Biochemist: The target is a bacterial DUF3168 domain-containing protein, with this sequence: MSDYRVADGFNVALGSLTTLDPQPRSAGIQYTRQSFAGDGTPINEGPYVVLIWDVIGTKTQYQSILTTFGLLSADSNDVTVYVRDENFDYVRMNGKAIKPLPGTGVEYKSYFIRDFTILIRDLEDVS

The starting binder is: SEEEDERIFLEMLREMPDRPNFQRVMRKYGRRFVRLVREEASPEELMLLLLEMLREAGGDEEAEDLIIRFFFEFYRRIREEQRQ

Co-folded model of the target and the binder:
Amino acid sequence: MSDYRVADGFNVALGSLTTLDPQPRSAGIQYTRQSFAGDGTPINEGPYVVLIWDVIGTKTQYQSILTTFGLLSADSNDVTVYVRDENFDYVRMNGKAIKPLPGTGVEYKSYFIRDFTILIRDLEDVS
Amino acid sequence: SEEEDERIFLEMLREMPDRPNFQRVMRKYGRRFVRLVREEASPEELMLLLLEMLREAGGDEEAEDLIIRFFFEFYRRIREEQRQ
Repeated sequence: MSDYRVADGFNVALGSLTTLDPQPRSAGIQYTRQSFAGDGTPINEGPYVVLIWDVIGTKTQYQSILTTFGLLSADSNDVTVYVRDENFDYVRMNGKAIKPLPGTGVEYKSYFIRDFTILIRDLEDVS
Repeated sequence: SEEEDERIFLEMLREMPDRPNFQRVMRKYGRRFVRLVREEASPEELMLLLLEMLREAGGDEEAEDLIIRFFFEFYRRIREEQRQ
């Protein structure tokens, strides 16, 4: 069984990816509906993955996860991810991660953040 | 109220750069965005709306940056008001 992994930046080698701790839940890689070029050829818009942590219980966890994605001080960042595809195979891909919604539990005294959600869009094969 | 939140949305939008593509996307999705924030839609639902808006920008990176920034600031503003 594989765990989801991430690193700041594109094209990071598998062995250099950080295993996420705690592991998020996810439906794996999702694809948008196909569109078509002018000659009828199907065009897939870039796939995406959504990572959800049901609870983040400490400030340290919050900051560690965001630092791993390069999102602690940025609204979006280029990342390399190792995530499950639609065939339940794990694949390494580049994508653009989007910072989770501000204020979702971060200001709570206990730092209980529910449904902490990171979207990674525009997945592409690593080169 | 919903009317007040829509007014806040429009006021904030007027203070943003007058970039046609950004302005068009925010106006197209504005009522849906305001409603989801007021109804406390899940973070997943909100992030998928954000994805939809970014795709509507058609690869215009400057518009995308503005969309993300506005999305987060409006969400923060309304949630802060709801806690009072």

Every structure and binding effect discussed here is predicted by computation, not measured.

The first mutant is M47Q+L48M+R55E+F72N. What do the original residues touch?

Structural biologist: In binder helix 3, M47 rests on target I98, L101 and L119, and L48 on target Y48. R55 contacts the target's T32, salt-bridges its E45 and hydrogen-bonds its G46 backbone. F72, in helix 4, covers target K99, L101 and P102. Predicted affinity falls sharply, and no reliable binding mode emerges. Polar amides may suit these hydrophobic contacts poorly, but no edit can be singled out.

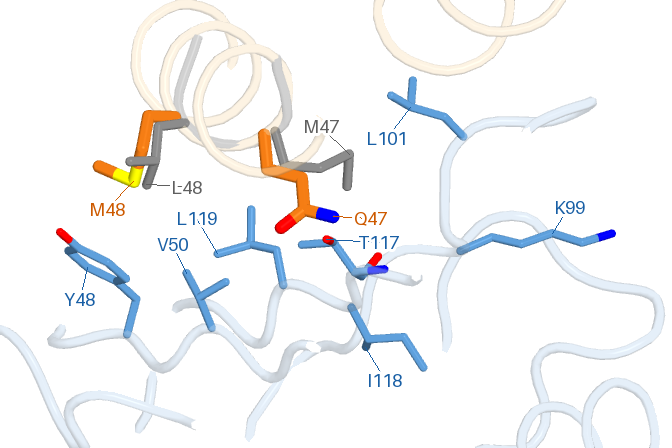
M47Q and L48M overlaid on the earlier pose near target Y48, L101 and L119, with old side chains gray, new ones orange and target residues blue. Throughout, dashed lines are the polar contacts of just the one model drawn; only those that persist from model to model count as bonds in the text.

Biochemist: What about L51A on its own?

Structural biologist: Binder L51, in helix 3, nestles against target Y48, L119 and R121. The drop in predicted affinity is large, and the binder's placement becomes uncertain. Alanine is probably too short to fill that space.

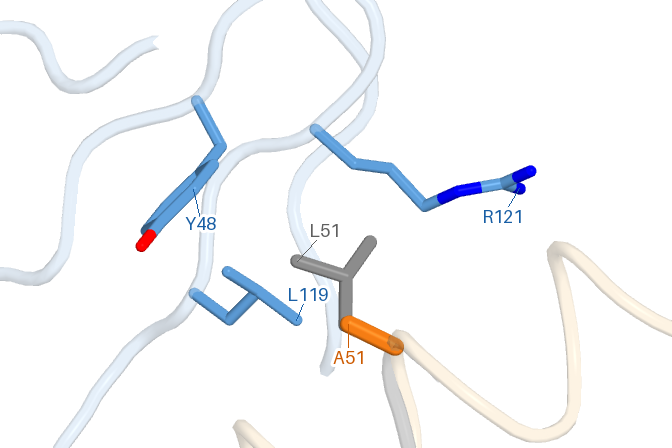
L51A overlaid on the earlier pose, beside target Y48, L119 and R121.

Biochemist: And E44M+L51V+E64Q+F72M?

Structural biologist: Alongside L51 and F72, this replaces binder E44, which leans on target I52, and E64, which salt-bridges target R121. Predicted affinity falls steeply, with no dependable pose. A shortened residue 51 and a neutralized E64 are both plausible causes.

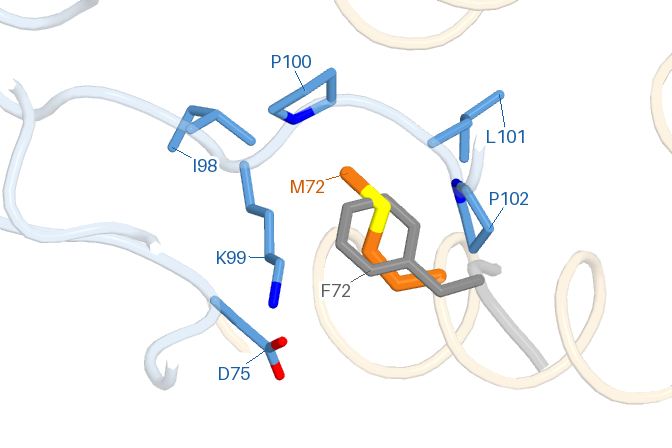
F72M beside target K99, L101 and P102.

Biochemist: What does Y75E do?

Structural biologist: Binder Y75, in helix 4, lies across the target loop at L101, P102 and T104. Predicted affinity plunges, leaving the complex poorly defined. A charged carboxylate is likely a poor substitute for a broad ring on this largely nonpolar surface.

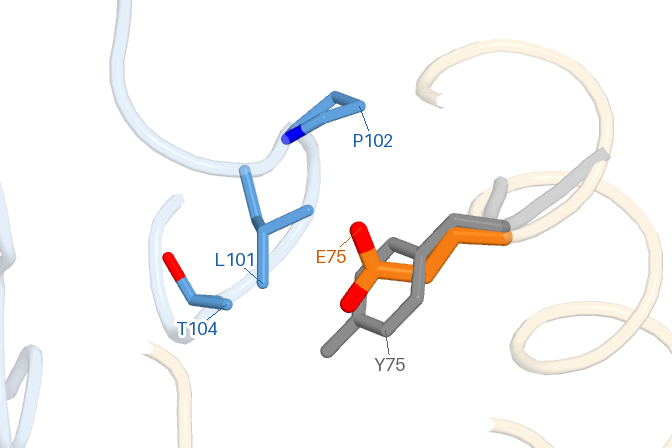
Y75E overlaid on the earlier pose, near target L101, P102 and T104.

Biochemist: How does L46F fare?

Structural biologist: Binder L46, in helix 3, touches target L101. Predicted affinity falls a long way, and the binder has no trustworthy position. Both residues are hydrophobic, so the ring may simply be too bulky here.

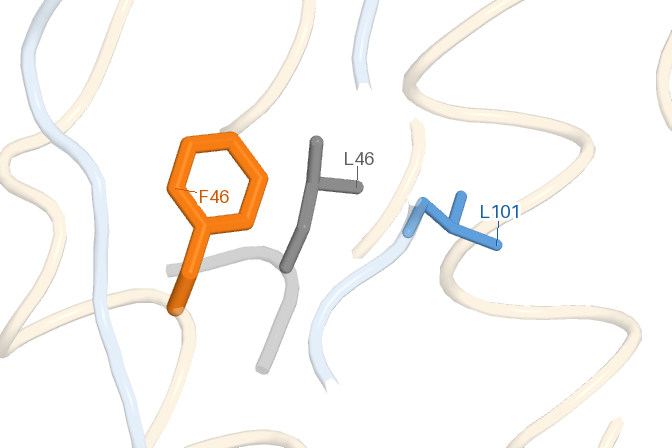
L46F next to target L101.

Biochemist: What happens with P43N?

Structural biologist: Binder P43 begins helix 3, against target D115. Predicted affinity rises, making this the current lead. N43 keeps that contact, reaches target L101, and hydrogen-bonds to D115 through both its own backbone and its side chain, the latter meeting the target's backbone. Proline has neither a backbone NH nor a side-chain amide to offer, which probably explains the gain.

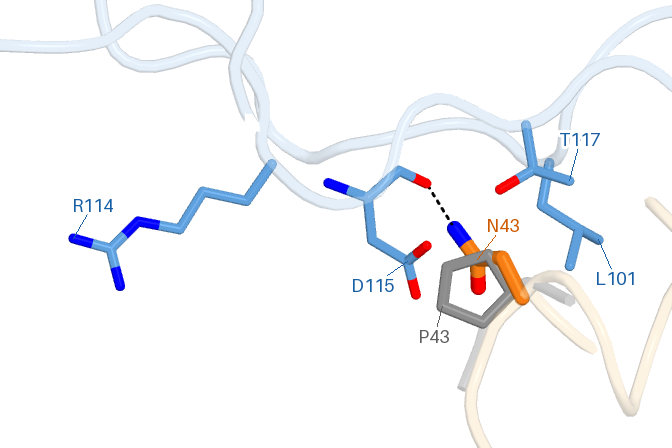
P43N among target L101, R114, D115 and T117.

Biochemist: With N43 carried forward, what about S42G?

Structural biologist: Binder S42, in the loop just before helix 3, only grazes target D115. Predicted affinity falls heavily, and no convincing complex forms. That faint contact hardly explains it. Serine often caps a helix, so glycine may loosen the segment that presents N43.

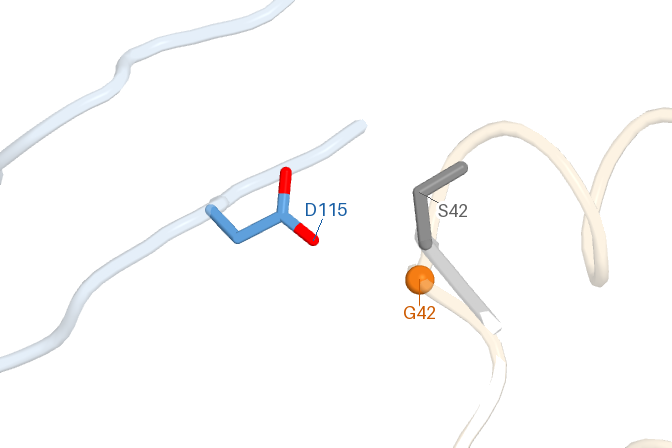
S42G near target D115.

Biochemist: Next is E44A+L46I+R55E+F72L.

Structural biologist: In the current lead, binder E44 meets target I52, L46 meets target L101, and F72 spans target K99 to P102. R55 bonds with target T32, E45 and G46. Predicted affinity rises, and the current lead takes on all four edits. A44 skims target V50, I52 and T117, I46 retains target L101, and L72 settles against target D75 and L101. Binder L51 gains target T32. E55 still touches T32, but loses the arginine's bonds and sits near the like charge of target D122. Smaller side chains may let the helices seat better, though no edit can claim the credit.

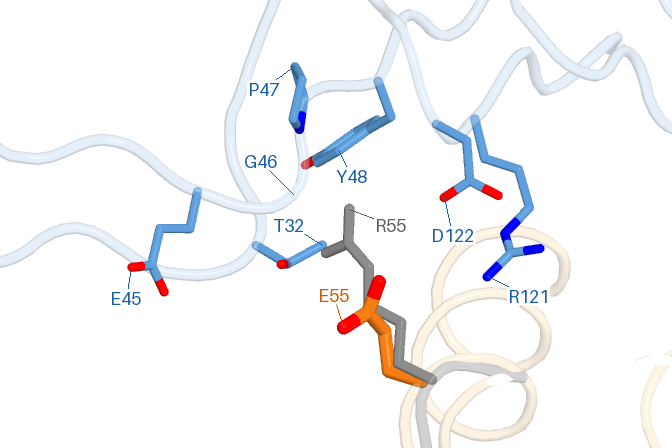
R55E with target T32, E45, G46 and D122.

Biochemist: How about N43D?

Structural biologist: Binder N43 touches target L101 and hydrogen-bonds with target D115. Here predicted affinity falls. Aspartate keeps the bond made by the binder's backbone but loses the one to the target's backbone, and brings a negative charge close to D115. A neutral hydrogen-bond donor seems to fit better.

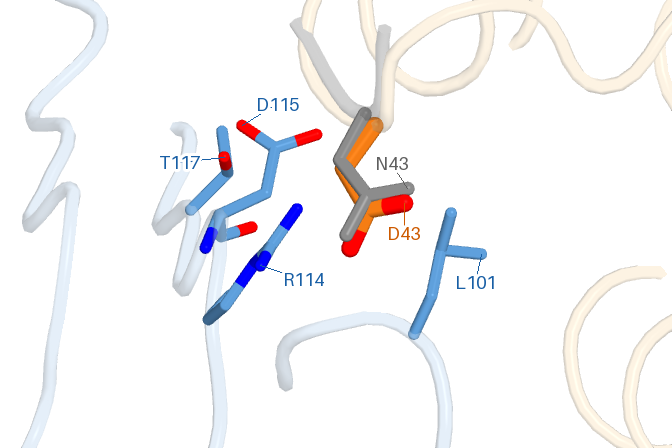
N43D beside target L101 and D115.

Biochemist: And Y75H?

Structural biologist: Binder Y75 now rests on target L101 and P102. The edit lowers predicted affinity. Histidine holds L101 but loses P102, suggesting that a smaller, more polar ring covers too little of the loop.

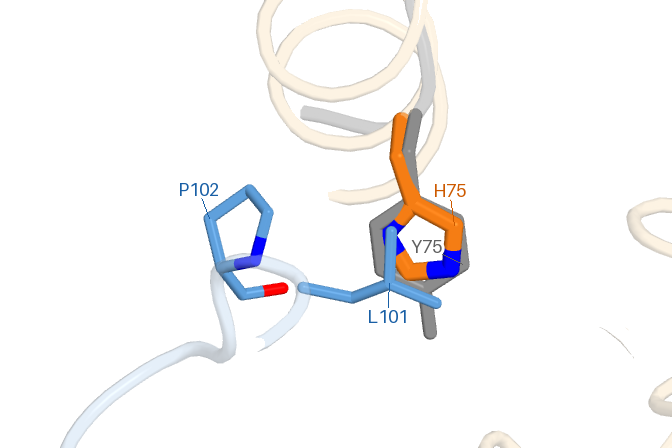
Y75H near target L101 and P102.

Biochemist: What about M16L+R38M+Y75H+R76A?

Structural biologist: Binder M16, in a loop, and R38, in helix 2, have no lasting target contact, while Y75 covers target L101 and P102, and R76 touches P102. Predicted affinity falls again. L16 and M38 make no stable contact, neither H75 nor A76 holds P102, and binder I68 loses target D75. Y75H is costly alone, so it may account for much of this.

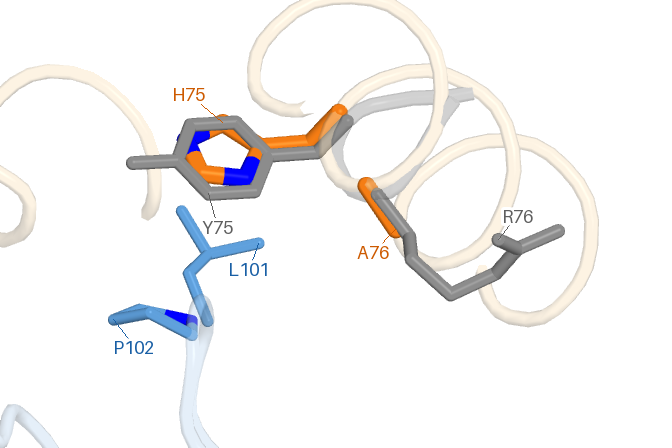
Y75H and R76A by target L101 and P102.

Biochemist: And L50K+E55S+R69M+L72V?

Structural biologist: Binder L50 brushes target I98, and R69 brushes target D75. E55 contacts target T32, and L72 contacts target D75 and L101. There is a large fall in predicted affinity, with no settled arrangement. Lysine may put charge in a hydrophobic spot and valine may lack reach, but the effects cannot be separated.

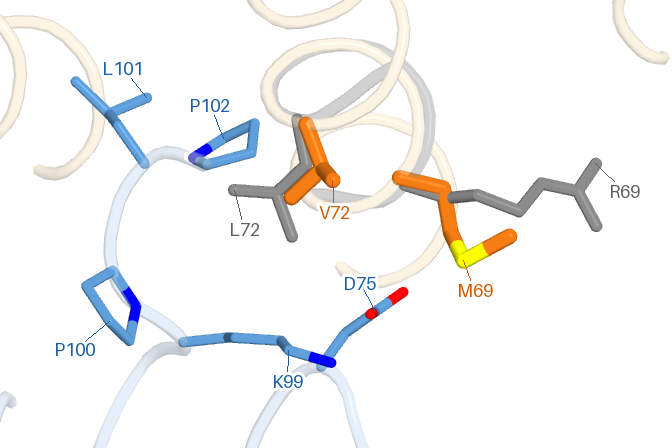
L72V and R69M overlaid on the earlier pose, near target D75 and L101.

Biochemist: What does R76A do alone?

Structural biologist: Binder R76, in helix 4, lies against target P102. Predicted affinity is essentially unchanged, so the current lead keeps arginine. Alanine still touches P102, implying that the long charged chain adds little.

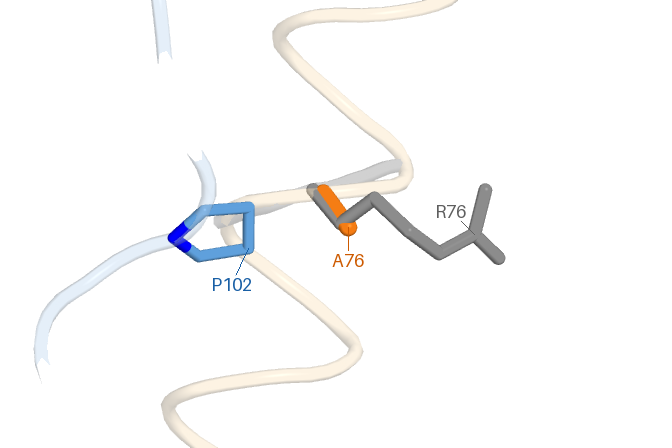
R76A beside target P102.

Biochemist: What about E2D?

Structural biologist: Binder E2, in helix 1, has no persistent target contact. Predicted affinity holds about level, and the edit is not kept. Aspartate makes no stable contact either and preserves the charge.

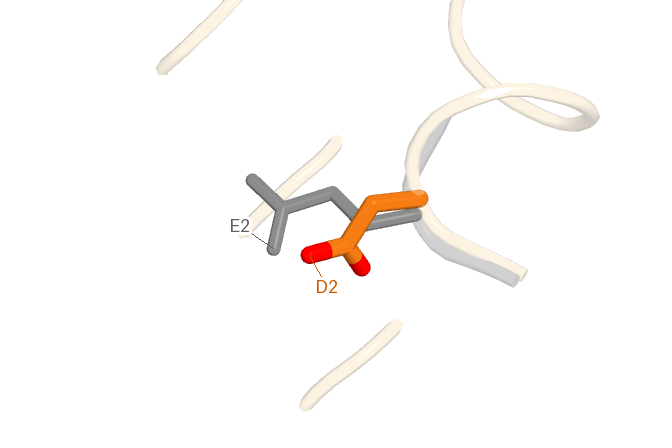
E2D, with no target residue near enough to draw.

Biochemist: And the charge reversal E61K?

Structural biologist: Binder E61, in helix 4, also lacks a regular partner on the target. Predicted affinity stays about the same, so E61 remains. Lysine forms a salt bridge with target D122 but approaches the positive target R121, and the two effects may cancel.

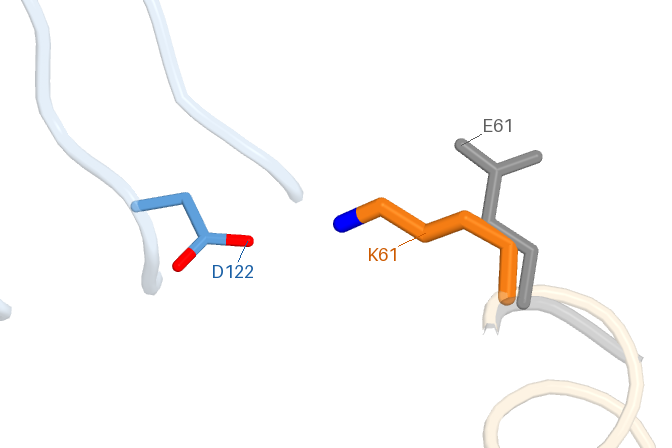
E61K near target D122.

Biochemist: How does M47A fare?

Structural biologist: Binder M47 reaches across target I98, L101 and L119. Predicted affinity falls dramatically. Alanine retains only a glancing contact with L119, while binder I68 loses target D75 and binder R76 loses target P102. Methionine appears to fill this hydrophobic patch and help seat helix 4 as well.

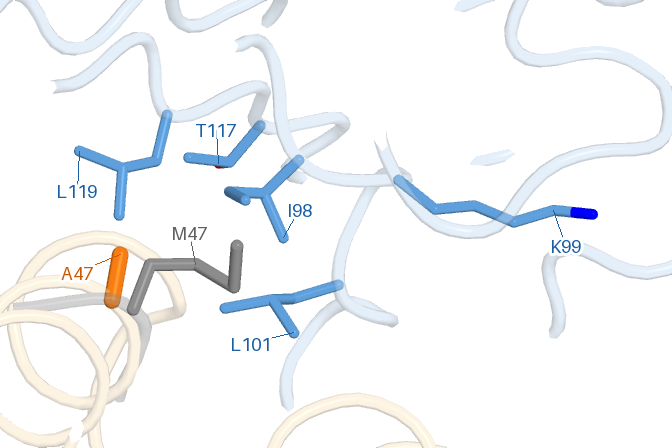
M47A facing target I98, L101 and L119.

Biochemist: What happens with R79L?

Structural biologist: Binder R79, in helix 4, just reaches target T104. Predicted affinity hardly moves, and the current lead stands. Leucine sits more fully against T104, but this peripheral contact apparently matters little.

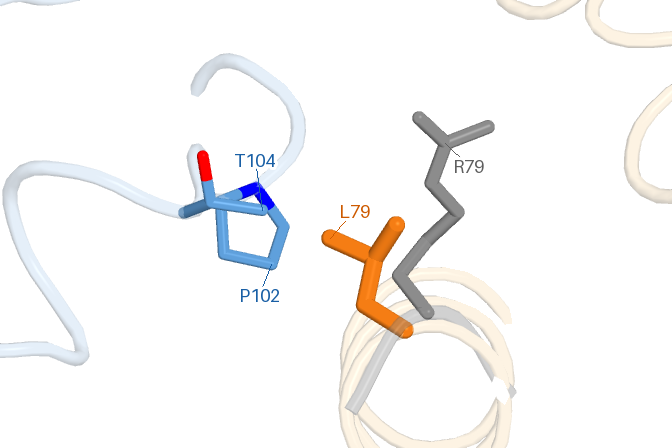
R79L near target P102 and T104.

Biochemist: And L50N+L51I+F71W+R79V?

Structural biologist: Binder L50 and R79 lightly contact target I98 and T104, respectively. L51 fits among target T32, Y48, L119 and R121, and F71 rests on target L101. Predicted affinity falls far, and the pose is unresolved. Isoleucine's different branching, tryptophan's bulk or asparagine's polarity could each contribute.

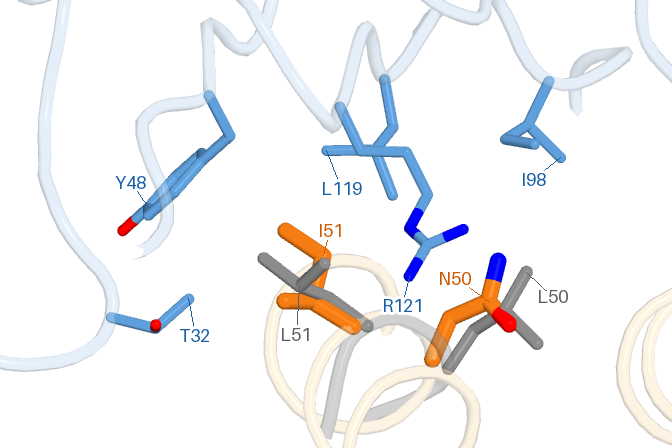
L51I and L50N overlaid on the earlier pose, near target Y48, I98, L119 and R121.

Biochemist: What about A44G+M47A+L50A+Y75P?

Structural biologist: Binder A44 skims target V50, I52 and T117, and L50 skims target I98. M47 covers target I98, L101 and L119, and Y75 covers target L101 and P102. Predicted affinity collapses, with no credible docking. M47A is already very costly alone, and glycine and proline probably destabilize their helices too.

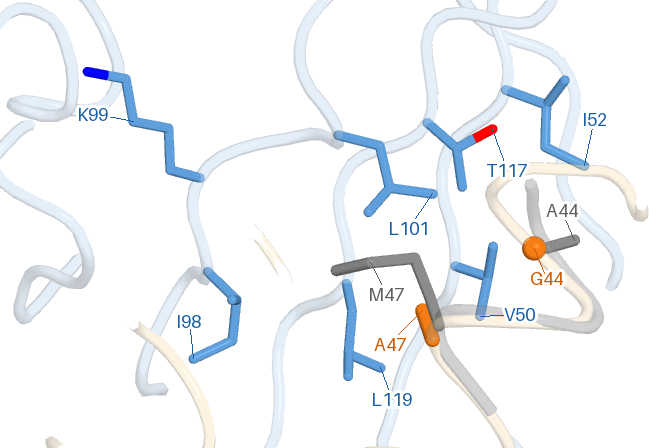
M47A and A44G overlaid on the earlier pose, near target I52, I98, L101 and L119.

Biochemist: Which design is best overall?

Structural biologist: The one carrying P43N+E44A+L46I+R55E+F72L. Its predicted affinity is far above that of the start, and its interface is modelled with confidence: SEEEDERIFLEMLREMPDRPNFQRVMRKYGRRFVRLVREEASNAEIMLLLLEMLEEAGGDEEAEDLIIRFFLEFYRRIREEQRQ

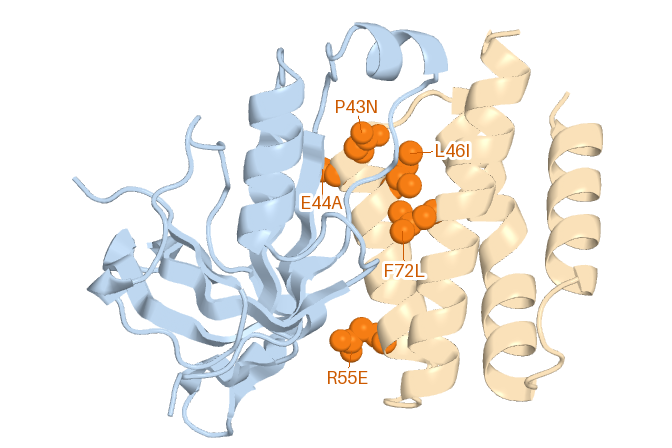
The final complex, with the target pale blue, the binder pale orange and side chains that differ from the start as orange spheres.

Biochemist: So what does this target want from a binder?

Structural biologist: The predictions favor a closely fitted hydrophobic face on helices 3 and 4. Its clearest anchors are a long nonpolar side chain at binder 47, spanning target I98, L101 and L119; leucine at 51, against target Y48, L119 and R121; and tyrosine at 75, over target L101 and P102. Binder I46, F71 and L72 also surround target L101, with an aliphatic residue preferred to phenylalanine at 46.

At the rim, the predictions favor asparagine at binder 43, hydrogen-bonding to target D115, with serine just before it. Binder E64 pairs with target R121, and binder R83 bonds with target T104 and E107, though neither is tested alone. Binder positions 2, 61, 76 and 79 tolerate the single edits tried.

The things to avoid are alanine at binder 47 or 51, a smaller ring or an acid at 75, extra bulk at 46, glycine at 42, and a negative charge at 43 facing target D115.